How can a small protein cover exposed nonpolar side chains while satisfying the charges and backbone groups between them? That is the problem posed by this site on a host attachment protein from Acidithiobacillaceae, where strands, loops and the start of a helix meet.

The target sequence, possibly a single domain: MGAKTWILVANGSSAKLYQRHTSLQMPEYLRAWSHEDSRKHAADLIADSAAGRSQQSFAHGARPAIEPQSSAKENEKQDFAAELGSFLNEERKQGAFEALILVASPEFLGLLREALDHPSQASLTLSVAKDYTHASAEELLRHINEHQEKP

The starting design, a 64-residue helical minibinder: NPPVPKGMTRYELLKDQYDWTLSAMRALVPYIVEEGSEEALAQFNRLAVRLRRLRAEIEAEEAQ

Structure prediction before any mutation:
Amino acid sequence: MGAKTWILVANGSSAKLYQRHTSLQMPEYLRAWSHEDSRKHAADLIADSAAGRSQQSFAHGARPAIEPQSSAKENEKQDFAAELGSFLNEERKQGAFEALILVASPEFLGLLREALDHPSQASLTLSVAKDYTHASAEELLRHINEHQEKP
Amino acid sequence: NPPVPKGMTRYELLKDQYDWTLSAMRALVPYIVEEGSEEALAQFNRLAVRLRRLRAEIEAEEAQ
Repeated sequence: MGAKTWILVANGSSAKLYQRHTSLQMPEYLRAWSHEDSRKHAADLIADSAAGRSQQSFAHGARPAIEPQSSAKENEKQDFAAELGSFLNEERKQGAFEALILVASPEFLGLLREALDHPSQASLTLSVAKDYTHASAEELLRHINEHQEKP
Repeated sequence: NPPVPKGMTRYELLKDQYDWTLSAMRALVPYIVEEGSEEALAQFNRLAVRLRRLRAEIEAEEAQ
């Protein structure tokens, strides 16, 4: 039985989870996430706001101070990061992994780290600020190994 | 059964897992052939069992 390392590979709309044992050469695919409903939900929020305020918005005569799509999209990314963080925090409490590697697009990596509780952050051994959600097994392992070999 | 992500069909999830598993098996071949790694061979054989299971599940989805 080897030490279990979990590798979460993510961007703002999707994630994949892999498990690596120190006794094994290749990571194993465990689970995937997709956040496409967040795009539909954000569009519904924007449409609901525009439809519900169309008459009153003309009375204001002013353009919105912020772009609704960008604000709703940011909220959905934060919700997705919170979902992933909650999952990782709970699985760590259950002893599912001893070490954690996060590989994510730069902005989303920050959101993920903020969503981890302190013990889960303490388990984090490597962070890679790249979107490798489409990487093959060989590509992913090569990138991780390269980052671990550099001081 | 693990949940299928909302933006993905079960067929798509199974295909993604199959493609990953096959990619991992191919990447193990040099360790087996060139280095004689018993650990790589053992992992390859376990992944082969998983690949056969995934194929059967994919075929079941295609039959629907």

All structures and binding outcomes here are computed predictions, and none comes from an experiment. Each step makes substitutions in the current lead, the best binder design so far.

## Step 1: Leu13 to Ile, Ala24 to Leu

In the binder's first helix, Leu13 grazes target Tyr29 and Ala32, while Ala24 rests against target Met26. The pair of substitutions is predicted to be severely damaging. No reliable bound arrangement emerges, perhaps because leucine needs more room than position 24 offers.

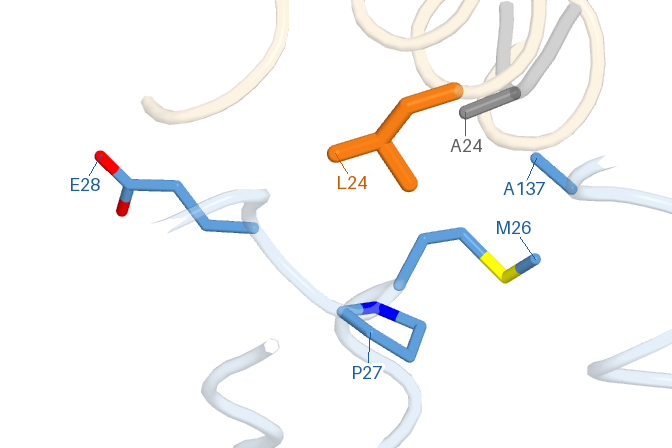
Ala24 to Leu near target Met26 and Ala137, with the old side chain gray, the new one orange and target residues blue. Only one of the repeated predictions is pictured each time, with dashes for its possible hydrogen bonds; the text counts only contacts that most of the models share.

## Step 2: Gly7 to Thr, Trp20 to Ser

Binder loop residue Gly7 skims target Ser34 and Glu36. Trp20, in the first helix, lies against target Tyr18, Pro27, Tyr29, Ser136, Ala137 and Leu140, and hydrogen bonds to the Pro27 backbone. The result is a large predicted loss, with no convincing complex. Serine probably leaves this largely nonpolar patch uncovered, although Thr7 may contribute.

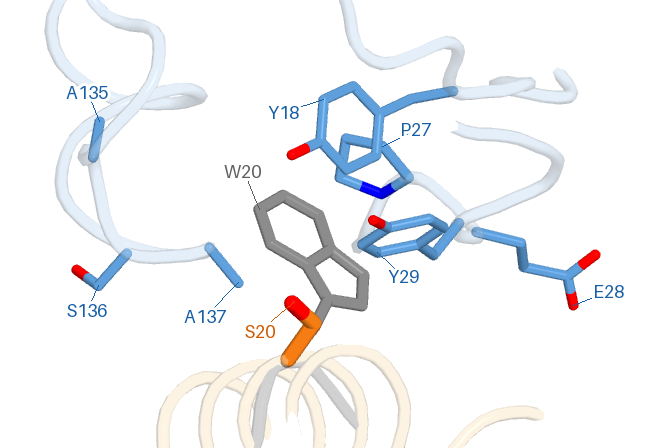
Trp20 to Ser, overlaid on the earlier pose, near target Tyr18, Pro27 and Tyr29.

## Step 3: Ala24 to Trp, Tyr31 to Gln

Binder Ala24 and Tyr31 meet target loop residues Met26 and Gln25, respectively. This variant is expected to be a much weaker binder, and its placement is uncertain. Crowding at position 24 is again a plausible cause.

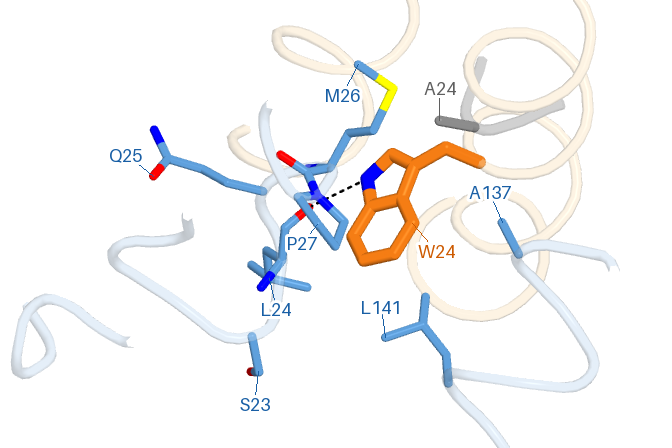
Ala24 to Trp beside target Gln25, Met26 and Pro27.

## Step 4: Asp16 to Leu, Leu28 to Gly

Binder Asp16 forms a salt bridge with target Lys16 and a hydrogen bond with target Tyr29. Further along the same helix, Leu28 covers target Gln25 and Met26. A large predicted loss follows, without a dependable pose. Leucine cannot make aspartate's polar bonds, and glycine removes packing surface, so either could be responsible.

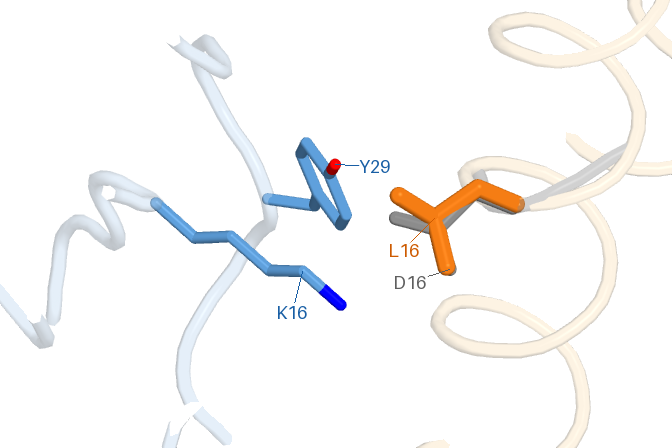
Asp16 to Leu, overlaid on the earlier pose, with target Lys16 and Tyr29.

## Step 5: Pro5 to Leu, Trp20 to Asp

Binder Pro5 lies along target strand residues Ala32, Trp33 and Ser34, and binder Trp20 covers the nonpolar patch. Replacing both is predicted to be highly damaging. The binder finds no clear position, and the cost of burying a charge at position 20 is one likely factor.

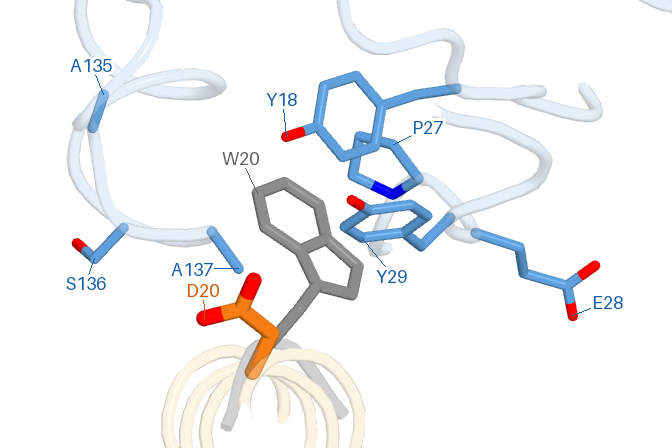
Trp20 to Asp, overlaid on the earlier pose, near target Tyr18, Tyr29 and Ala137.

## Step 6: Glu39 to Asn

Glu39, in the binder's second helix, only brushes target Ser23. The substitution is predicted to be advantageous, and this variant replaces the starting design as the current lead. Asn39 makes the same faint contact, so the contacts do not explain the gain.

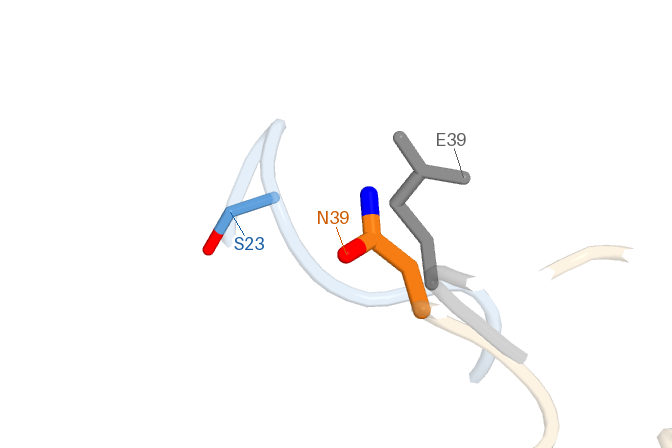
Glu39 to Asn beside target Ser23.

## Step 7: Leu13 to Tyr, Gln17 to Leu

Binder Leu13 lightly touches target Tyr29 and Ala32, and binder Gln17 leans on that tyrosine. The substitutions are predicted to be tolerated, with no clear change, so the current lead stays. Leu17 retains the contact, while Tyr13 grazes target Leu30 and Arg31. Gains elsewhere, including a salt bridge from binder Arg50 to target Glu28, may offset reduced packing by binder Trp20.

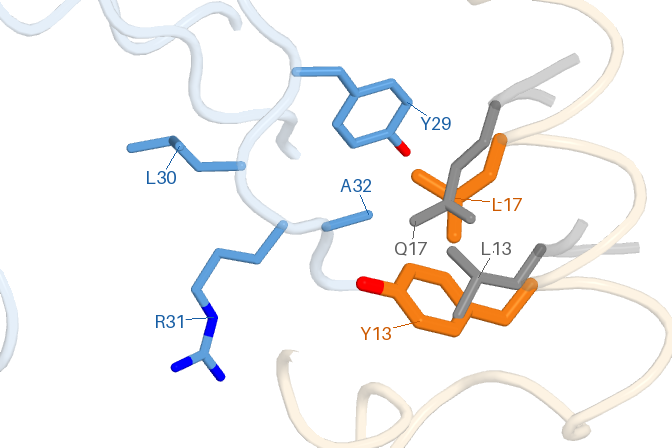
Leu13 to Tyr and Gln17 to Leu along target Tyr29 through Ala32.

## Step 8: Asp16 to Met, Ser23 to Tyr

Binder Asp16 pairs with target Lys16, and binder Ser23 hydrogen bonds to the backbone of target Ala137. The predicted loss is large, and no trustworthy complex forms. Methionine forfeits the charge pair, and tyrosine may be too long for serine's place.

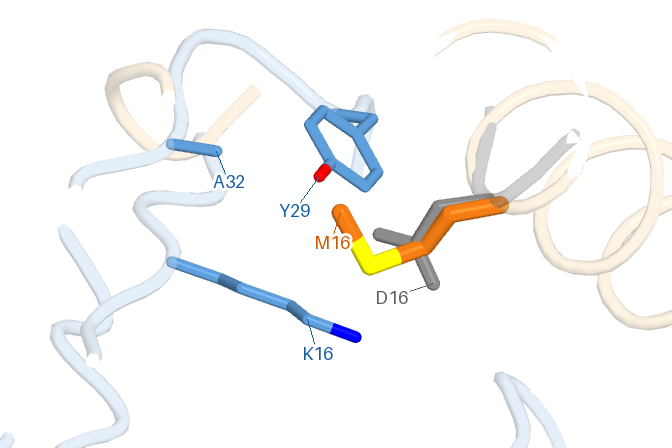
Asp16 to Met, overlaid on the earlier pose, near target Lys16, Tyr29 and Ala32.

## Step 9: Leu13 to Asp, Asp16 to Glu

Binder Leu13 sits at the edge of target Tyr29, whereas Asp16 bonds to both that tyrosine and target Lys16. The variant is expected to be a weaker binder and is set aside. Glu16 keeps the salt bridge, but the tyrosine's hydrogen bond passes to Asp13. Binder Glu12 also approaches target Glu36, and binder Pro5 loses target Trp33, suggesting charge repulsion and poorer packing.

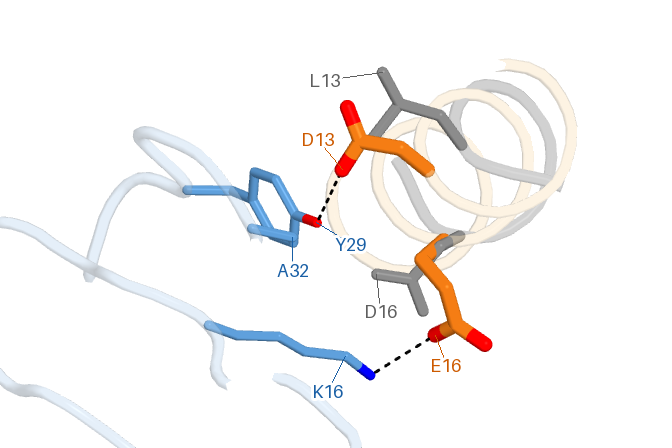
Asp16 to Glu and Leu13 to Asp with target Lys16, Tyr29 and Ala32.

## Step 10: Trp20 to Ile

Binder Trp20 spans the patch around target Tyr18, Pro27 and Tyr29. This substitution alone is predicted to be severely damaging, leaving no well-defined pose. Nonpolar character is apparently insufficient: a short, branched side chain lacks the reach and flat face of a ring.

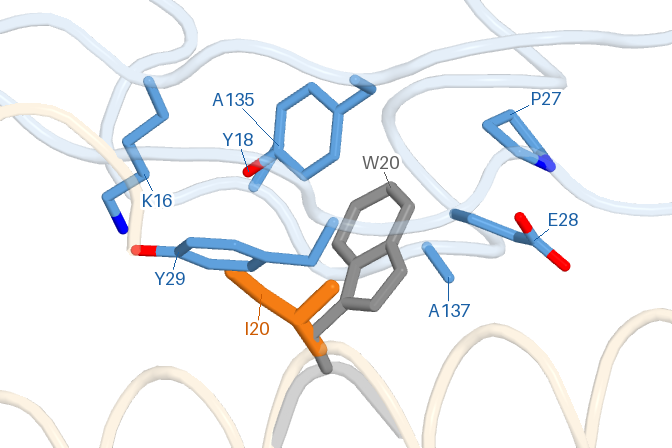
Trp20 to Ile, overlaid on the earlier pose, among target Tyr18, Pro27 and Tyr29.

## Step 11: Leu13 to Phe, Arg52 to Asn

Binder Leu13 scarcely reaches target Tyr29 and Ala32, and Arg52, in the second helix, has no lasting target contact. Together the substitutions give a predicted gain, and both enter the current lead. Phe13 now packs against both target residues, while Asn52 remains uninvolved. The larger ring is the likelier cause, though it is not tested alone.

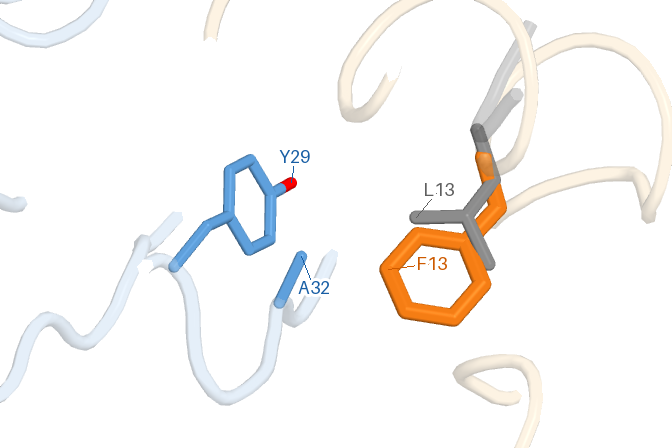
Leu13 to Phe beside target Tyr29 and Ala32.

## Step 12: Phe13 to Tyr, Gln17 to Asn

Both original binder residues rest on target Tyr29, with Phe13 also covering target Ala32. This pair is predicted to be damaging and is not kept. The new side chains preserve those contacts and Tyr13 adds target Arg31, but binder Pro5 loses target Trp33. The contacts offer no clear explanation.

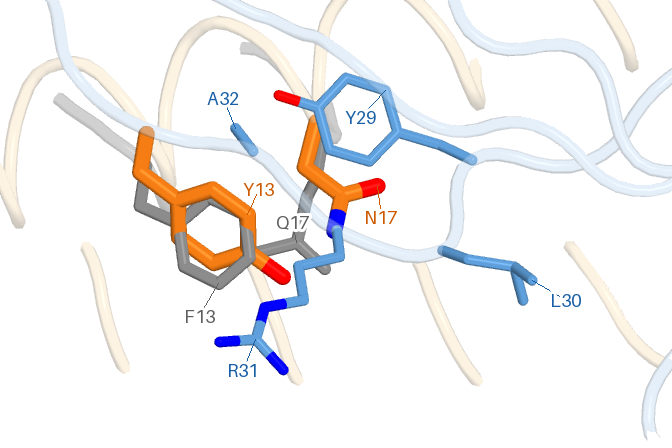
Phe13 to Tyr and Gln17 to Asn near target Tyr29, Arg31 and Ala32.

## Step 13: Tyr31 to Val, Arg50 to Lys

In the current lead, Tyr31 contacts target Gln25, and Arg50 only skims target Tyr29. The variant is expected to be a stronger binder and is carried forward. Val31 maintains the packing, and Lys50 hydrogen bonds to the Tyr29 backbone. Binder Gln43 and Leu47 also engage target Glu28, so the second helix may be better seated.

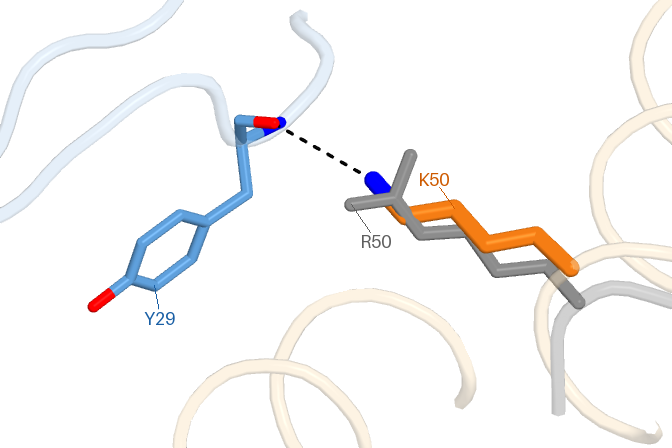
Arg50 to Lys beside target Tyr29.

## Step 14: Ala24 to Glu, Leu28 to Ala

Binder Ala24 and Leu28 both lie against target Met26. Changing them brings a large predicted loss, with no credible docking. A bulky charged group beside methionine, reduced nonpolar cover, or both could account for it.

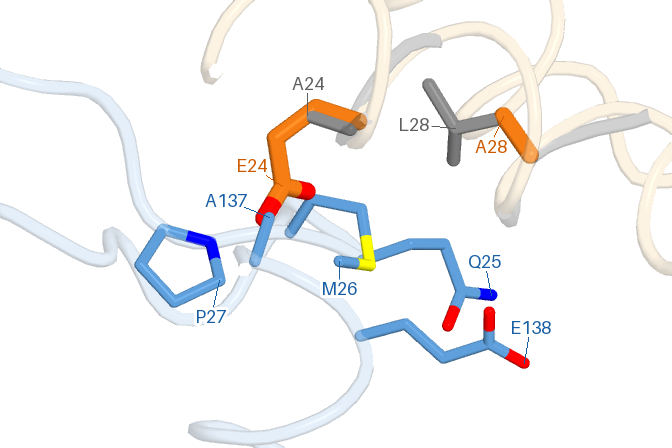
Ala24 to Glu and Leu28 to Ala, overlaid on the earlier pose, near target Gln25, Met26 and Glu138.

## Step 15: Trp20 to Phe, Ala24 to Gly, Asn39 to Glu

On the binder, Trp20 fills the nonpolar patch, Ala24 meets target Met26, and Asn39 brushes target Ser23. The combination is predicted to be advantageous and becomes the current lead. Phe20 covers the same residues without the hydrogen bond to target Pro27, suggesting that the ring matters more than that bond. Gly24 makes only light contact.

The restored Glu39 now hydrogen bonds to target Thr22 and Gln25. Asparagine is favored in step 6, so the value of glutamate may depend on its surroundings, and none of the three substitutions can be credited individually.

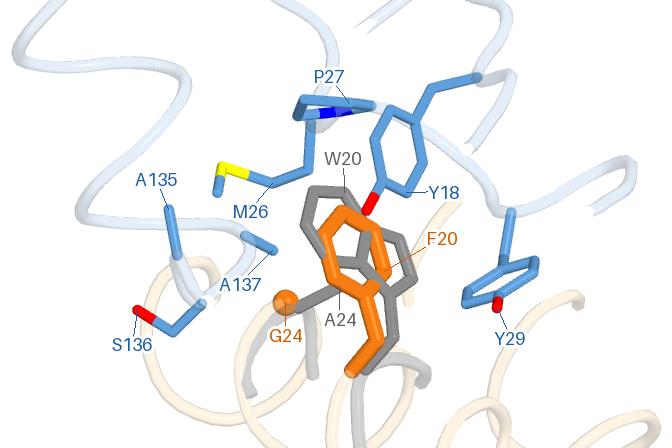
Trp20 to Phe and Ala24 to Gly near target Tyr18, Met26, Pro27 and Tyr29.

## Step 16: Gln17 to Val, Phe20 to Tyr

Binder Gln17 touches target Tyr29, and Phe20 reaches across the patch to target Leu140. A much weaker binder is expected. Val17 keeps its contact, and Tyr20 hydrogen bonds to the target's Pro27 backbone but loses Ser136 and Leu140. The pose shifts, and the binder's loop releases target Ser34. The added hydroxyl may displace the ring, and valine suits helices poorly.

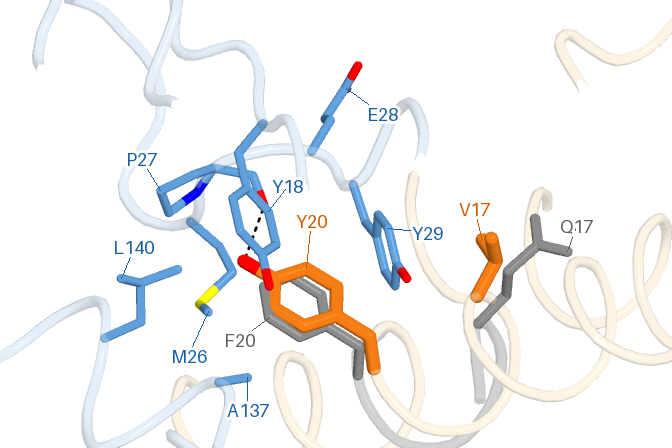
Phe20 to Tyr and Gln17 to Val near target Pro27, Tyr29 and Leu140.

## Step 17: Gln43 to Leu

Binder Gln43 lies against target Gln25 and Met26, hydrogen bonding to the Met26 backbone and to target Glu28. This single substitution causes a large predicted loss. The binder adopts a different pose, with Leu43 grazing target Pro106 and Gly110. Leucine cannot supply the amide's hydrogen bonds, which probably help position the second helix.

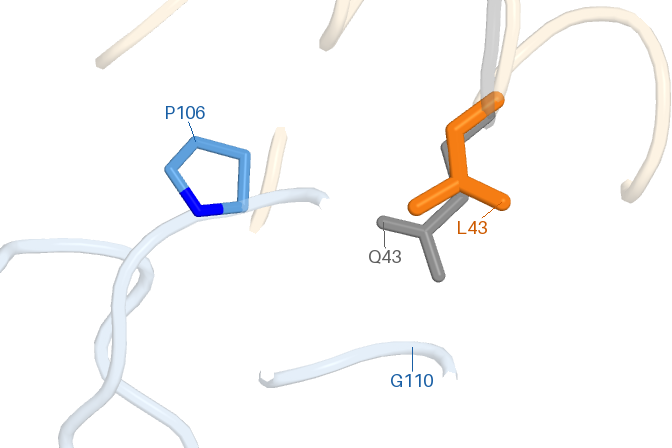
Gln43 to Leu, with the old binder overlaid on the new pose, near target Pro106 and Gly110.

## Step 18: Phe13 to Leu, Ala27 to Ile, Leu28 to Glu

Binder Phe13 covers target Tyr29 and Ala32, while binder Ala27 and Leu28 adjoin target Met26, with Ala27 also touching target Glu138. The set is predicted to be highly damaging, and no reliable pose remains. Lost ring packing, crowding at position 27 and a charge beside methionine are all possible causes.

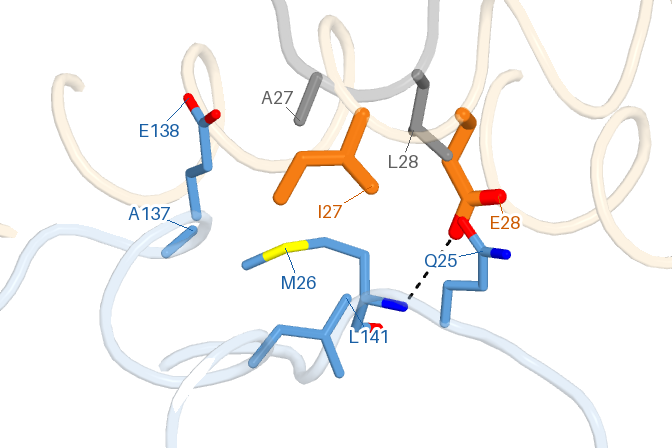
Ala27 to Ile and Leu28 to Glu near target Met26 and Glu138.

## What the target wants

The best design is the one from step 15, expected to be a much stronger binder than the start. It carries Phe13, Phe20, Gly24, Val31, Lys50 and Asn52.

Its sequence: NPPVPKGMTRYEFLKDQYDFTLSGMRALVPVIVEEGSEEALAQFNRLAVKLNRLRAEIEAEEAQ

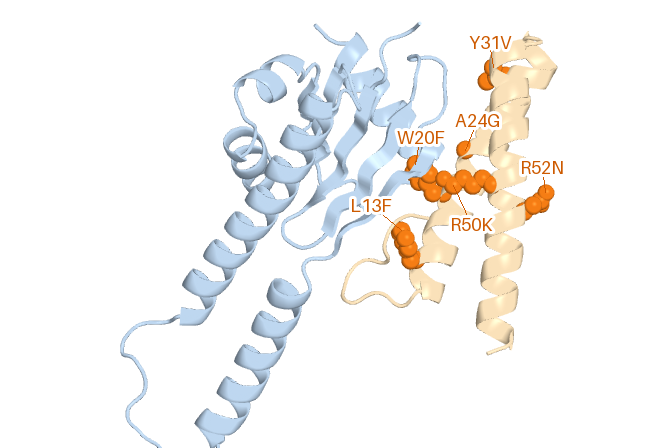
The whole final complex, with the target pale blue, the binder pale orange and side chains that differ from the start as orange spheres.

The predictions favor an aromatic ring, phenylalanine or tryptophan, at binder position 20, and a hydrogen-bonding glutamine at position 43 facing target Met26 and Glu28. Single substitutions support both preferences.

With less certainty, they favor binder Phe13 over target Tyr29 and Ala32, Asp16 opposite target Lys16, and Ser23 and Lys50 bonding to the target backbone. Around target Met26, they favor small binder residues at 24 and 27 and nonpolar Leu28, while binder Pro5 covers the strand at target Trp33.

The choices to avoid, in these predictions, are nonaromatic residues at binder position 20 and a nonpolar replacement at 43. Bulk at 24 or 27, loss of the negative charge at 16, and small or charged residues at 28 also accompany large predicted losses, though always alongside other substitutions.